Designing an antibody Fv against an IPExxxVDY family protein

The target is an IPExxxVDY family protein from Bacteroidota, possibly a single domain of it: MSAKITLDFVAYSDIAVLAVCAPMRDYRFIWHINNDLQYSFAQEPPFSWFHKKLKADYEFALFTCPNHEDIVILSNRNENVLLVPKLATVDFFIVFTDSADPKEVALWKNTLQKIQGVTLITQLQGKQLDDFQTILSDIEAQETERKKAEKQERKGF

The starting Fv, numbered sequentially along its heavy (H:) and light (L:) chains, is: VH: QVQLQQSGAEVKKPGESLKISCEASGYSFRSYVMGWVRQMPGKGLEWMGIIYPELGDIRYSPPFQGQVTITADRSITTAYLEWSSLKASDTAMYYCARVKLSFGNRVYVPWGQGTLVTVSS VL: DIQMTQSPDSLAVSLGERATINCESSQTLLRSLINSNFLAWYQQKPGQPPKLLISWADSRYSGVPDRFSGSGSGTSFTLTISSLQAEDVAVYYCQQTLQEPSTFGQGTRLEIK

All structures and binding outcomes here are computed predictions, not measurements.

1. How does mutating H:Arg30 to Tyr compare with the reference, the best design so far and for now the starting Fv? In CDR-H1, this arginine forms a salt bridge with the target's Glu44, hydrogen-bonds to Thr64 and packs against Thr64, Cys65, Pro66 and Glu69 (target residues carry no prefix). The candidate probably underperforms the reference. Tyrosine keeps only the Glu69 contact, and H:Tyr27 loses touch with Glu140. This acidic patch seems to suit a flexible, positive side chain better than a neutral ring.

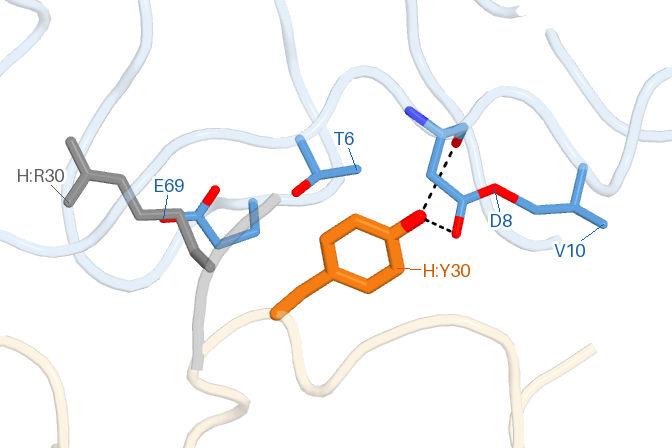
H:Arg30 to Tyr near Thr6, Asp8, Val10 and Glu69, with the old binder laid onto the new pose, the old side chain gray, the new one orange and target residues blue. In every panel, a dashed line is a polar contact in that particular model; only those that persist from model to model count as bonds in the text.

2. Is L:Ile34 to Trp deleterious to binding? The isoleucine, in CDR-L1, just grazes Leu107 on a target helix. Yes, it is predicted to be strongly deleterious. The complex can no longer be modelled with confidence, so there are no new contacts to trust. Perhaps the space beside the helix is too small for tryptophan.

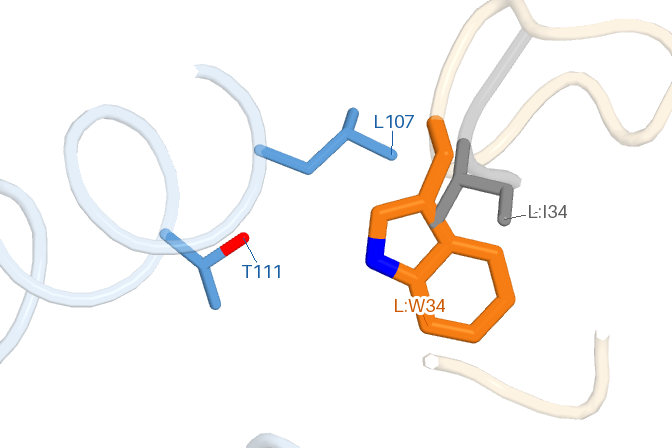
L:Ile34 to Trp, with the target's Leu107 and Thr111.

3. Does L:Thr97 to Ser increase binding, decrease it or leave it unchanged? This CDR-L3 threonine has no consistent contact with the target. Predicted binding increases, and the candidate becomes the reference. Serine makes no consistent contact either, but H:Phe103 now packs against Tyr39. Removing a methyl group may let the neighboring loops settle differently, though the contacts do not establish a cause.

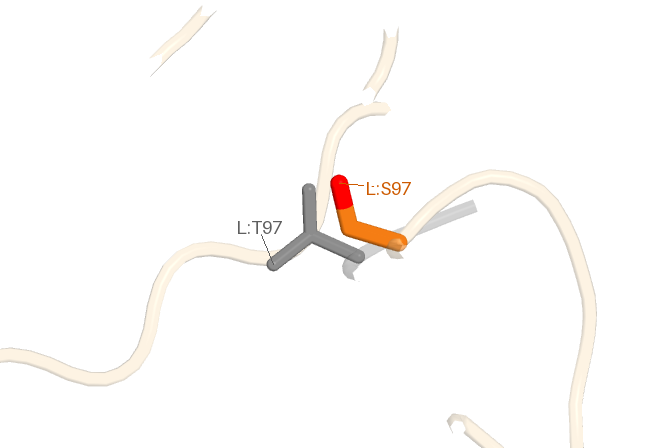
L:Thr97 to Ser, with no target residue close enough to be drawn.

4. How does H:Ser31 to Lys fare against the reference? The serine lies in CDR-H1 and only brushes Glu69. The candidate probably underperforms by a wide margin, and no reliable binding pose emerges. A lysine near a glutamate looks attractive, but a long side chain may not fit where serine does. A nearby opposite charge is not enough to justify a mutation.

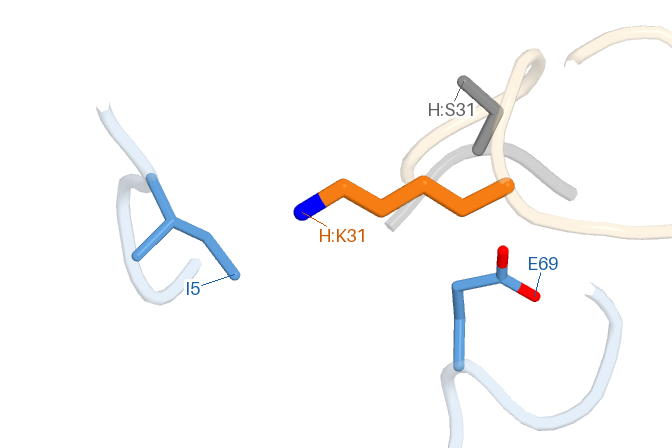
H:Ser31 to Lys, with the target's Ile5 and Glu69.

5. Would H:Leu101 to Arg harm binding? This CDR-H3 leucine rests against Asn67 and His68 in a target loop. Yes, the predicted harm is large, and the Fv cannot be confidently placed on the target. Although the loop is polar, it may need leucine's particular shape against it, which the longer, charged arginine cannot supply.

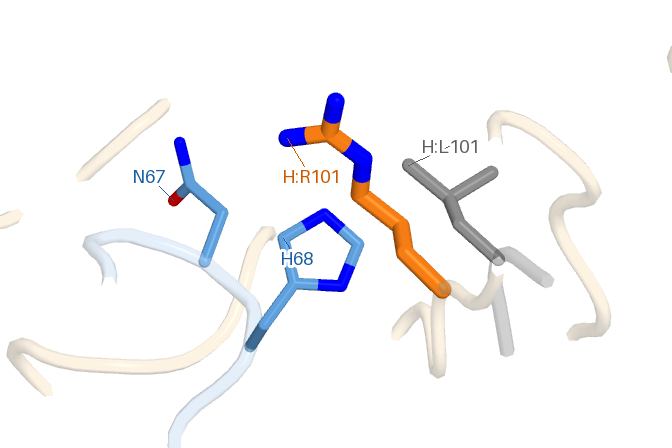
H:Leu101 to Arg, with the target's Asn67 and His68.

6. Which way, if any, does H:Glu54 to Arg move binding? From CDR-H2, the glutamate packs against Pro66 and Asn67, and its backbone hydrogen-bonds to Asn67. Binding is predicted to decrease. Arginine retains only Pro66. H:Phe29 gains contact with Glu140 and Glu143, but H:Tyr52 leaves Asn67, H:Arg98 loses its salt bridge to Glu69, and H:Phe103 no longer packs on Tyr39. The charge reversal appears to shift the heavy chain and loosen its hold on the Asn67 loop.

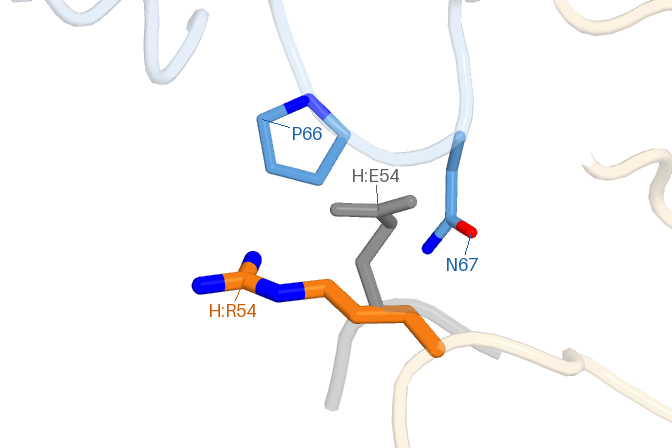
H:Glu54 to Arg, with the target's Pro66 and Asn67.

7. How does H:Tyr52 to Met measure up to the reference? The tyrosine, also in CDR-H2, packs against Asn67. The candidate probably falls far short, and its modelled pose is too uncertain to interpret. A flat, rigid ring may give the asparagine a surface to lie on, or brace the binder's own loop, in a way flexible methionine cannot.

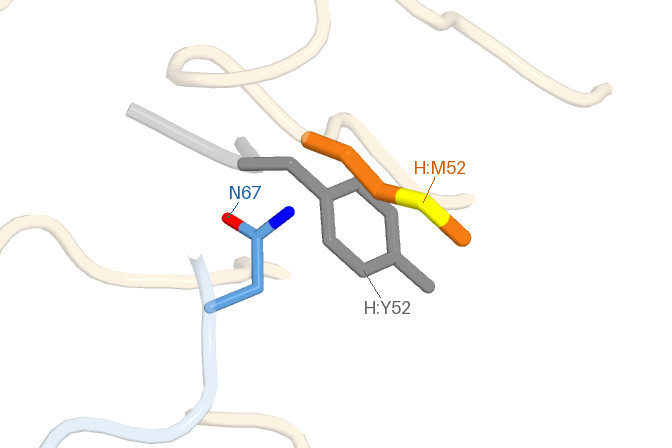
H:Tyr52 to Met, with the target's Asn67.

8. Is L:Ser59 to Asp deleterious? This CDR-L2 serine hydrogen-bonds to Asp101. Yes, severely so in the prediction, which yields no dependable pose. Serine's hydroxyl can donate a hydrogen bond to a carboxylate, whereas aspartate normally cannot, and its negative charge would likely repel Asp101.

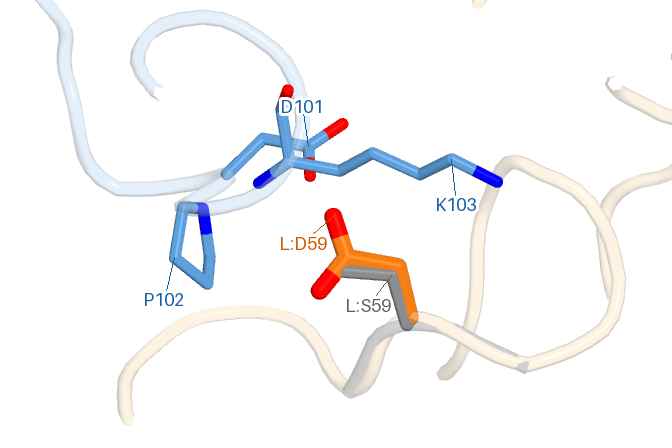
L:Ser59 to Asp near Asp101, Pro102 and Lys103, with the variant laid onto the earlier design's pose.

9. Is binding raised, lowered or unchanged by L:Leu33 to Phe? The leucine sits in CDR-L1 and makes no lasting contact with the target. Predicted binding is raised, and this candidate is the new reference, keeping L:Ser97. Phenylalanine packs against Asp36 and Thr111, both in helices. The larger ring plausibly reaches surface that leucine cannot, in contrast to the poor result with extra bulk next door at L:34.

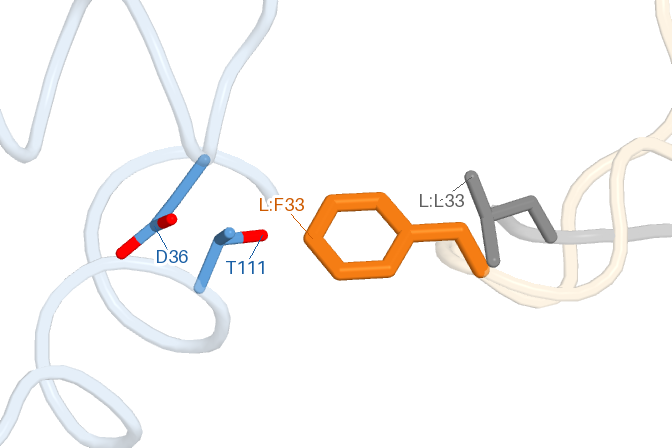
L:Leu33 to Phe, with the target's Asp36 and Thr111.

10. How does H:Leu101 to Ile compare with the reference? Here again the leucine packs against Asn67 and His68. The candidate probably underperforms. Isoleucine packs on His68 and makes a backbone hydrogen bond to it, but gives up Asn67. Also lost are the hydrogen bonds from the H:Glu54 backbone to Asn67 and from L:Ser59 to Asp101, along with L:Phe33's contact with Asp36. Isoleucine is leucine's size but branches nearer the backbone, so this result and the arginine one suggest that shape matters here, beyond simple hydrophobicity.

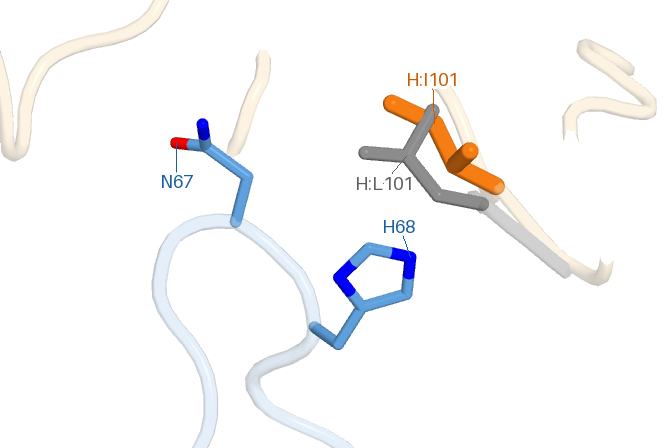
H:Leu101 to Ile, with the target's Asn67 and His68.

11. Does H:Tyr32 to Pro hurt binding? The tyrosine, in CDR-H1, packs against Glu69. No, it is predicted to be advantageous, and the proline joins L:Ser97 and L:Phe33 in the reference. Proline still touches Glu69, while H:Ser28 gains packing and a hydrogen bond with Glu140, plus a backbone hydrogen bond to Lys147. In exchange, H:Tyr27 leaves Tyr12 and H:Glu54 loses its hydrogen bonding to Asn67. Proline restricts the backbone, which may hold CDR-H1 in a shape that suits the helix bearing Glu140 and Lys147.

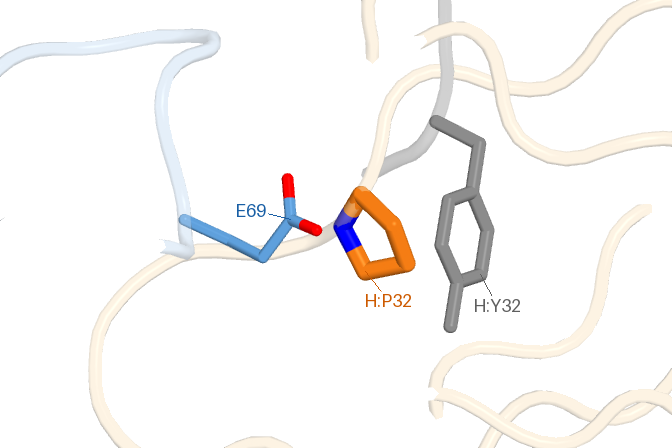
H:Tyr32 to Pro, with the target's Glu69.

12. Does binding rise, fall or hold steady with H:Val33 to Gly? This CDR-H1 valine packs against Asn67. It is expected to fall. Glycine has no regular contact with the target, and H:Ser28 loses its hydrogen bond to Glu140. Removing the side chain takes away packing and probably loosens the loop as well.

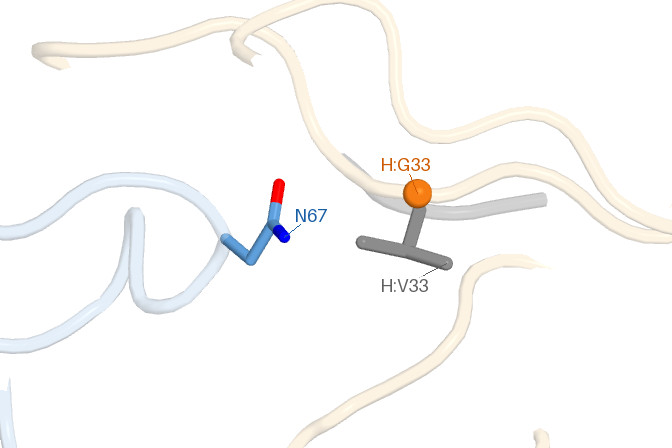
H:Val33 to Gly, with the target's Asn67.

13. How does L:Ser59 to Asp perform against the present reference, which has gained L:Phe33 and H:Pro32 since this mutation was first tried? The serine now packs on Lys103 as well as hydrogen-bonding to Asp101. The candidate probably underperforms, though by less than before. Aspartate keeps the Lys103 contact but puts its negative charge close to Asp101. On the heavy chain, H:Ser28 trades Glu140 and Lys147 for Glu69, and H:Tyr27 picks up Glu140. Repulsion in place of a hydrogen bond would explain both results, and the nearby lysine apparently does not compensate.

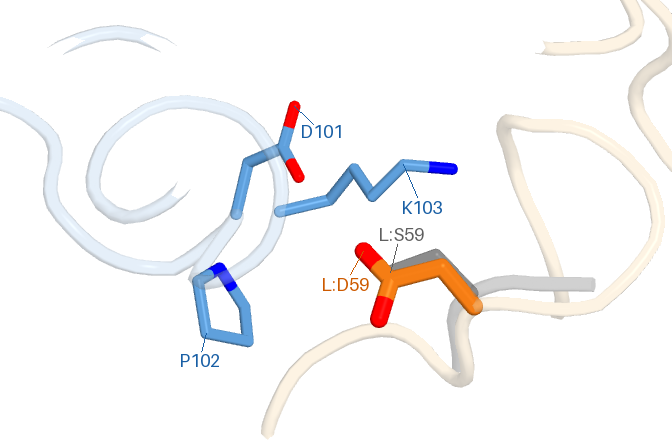
L:Ser59 to Asp, with the target's Asp101, Pro102 and Lys103.

14. Is H:Phe103 to Trp deleterious to binding? This CDR-H3 phenylalanine nestles among Leu37, Tyr39, Leu107 and Trp108, with a backbone hydrogen bond to Tyr39. Yes, it is predicted to be highly deleterious. Tryptophan keeps that bond and the contacts with Leu37 and Leu107, and reaches Thr111, but stops packing on Tyr39 and Trp108. The light chain suffers too: L:Ser59 parts from Lys103, L:Tyr61 from Asp101, and L:Ser62 loses its backbone hydrogen bond with Ala100. The larger ring probably sits poorly in the hydrophobic pocket and pushes CDR-L2 out of position.

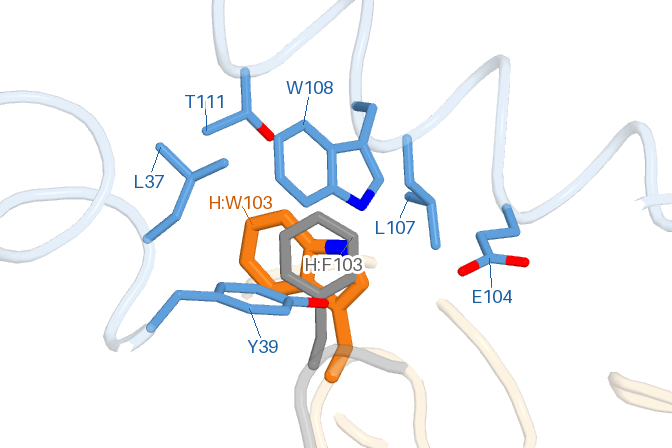
H:Phe103 to Trp, with the target's Leu37, Tyr39, Glu104, Leu107, Trp108 and Thr111.

The best design is candidate 11, carrying L:Thr97 to Ser, L:Leu33 to Phe and H:Tyr32 to Pro. It is predicted to bind far better than the starting Fv, with a confidently modelled interface. Its sequence is: VH: QVQLQQSGAEVKKPGESLKISCEASGYSFRSPVMGWVRQMPGKGLEWMGIIYPELGDIRYSPPFQGQVTITADRSITTAYLEWSSLKASDTAMYYCARVKLSFGNRVYVPWGQGTLVTVSS VL: DIQMTQSPDSLAVSLGERATINCESSQTLLRSFINSNFLAWYQQKPGQPPKLLISWADSRYSGVPDRFSGSGSGTSFTLTISSLQAEDVAVYYCQQSLQEPSTFGQGTRLEIK

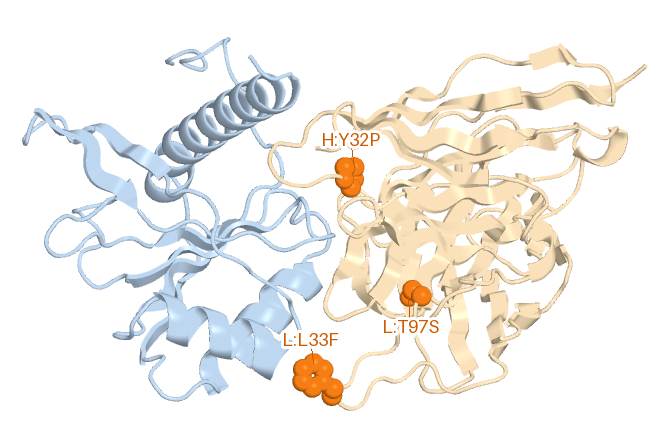
The whole final complex, with the target pale blue, the binder pale orange and the side chains that differ from the start as orange spheres.

What does this target want from a binder? The predictions favor phenylalanine at H:103 for the pocket lined by Leu37, Tyr39, Leu107 and Trp108, and positive side chains positioned to meet its acidic residues. H:Arg30 pairs with Glu44, H:Arg98 with Glu69, Asp70 and Asp98, and H:Lys100 with Asp70 and Glu104. H:Phe29 adds packing against Thr64, Val72, Ile139 and Glu143. Of these charged and packing partners, H:Lys100, H:Arg98 and H:Phe29 are untested by mutation.

Along the loop from Pro66 to Glu69, the predictions favor a close fit from H:Val33, an aromatic H:Tyr52, H:Glu54 and H:Leu101, with a rigid proline at H:32. Opposite Asp101 they favor a neutral hydrogen-bond donor at L:59, supported by L:Ser55 and L:Trp56. Serine at L:97 and phenylalanine at L:33 are also preferred, although neither is among the final model's contacts, so their benefit may be indirect.

The predictions argue against tryptophan at H:103 or L:34, a negative charge facing Asp101, and removing or reshaping the side chains that cradle Asn67. They also discourage adding positive charge merely because the surface is acidic, since it fares worse at H:31, H:54 and H:101 alike.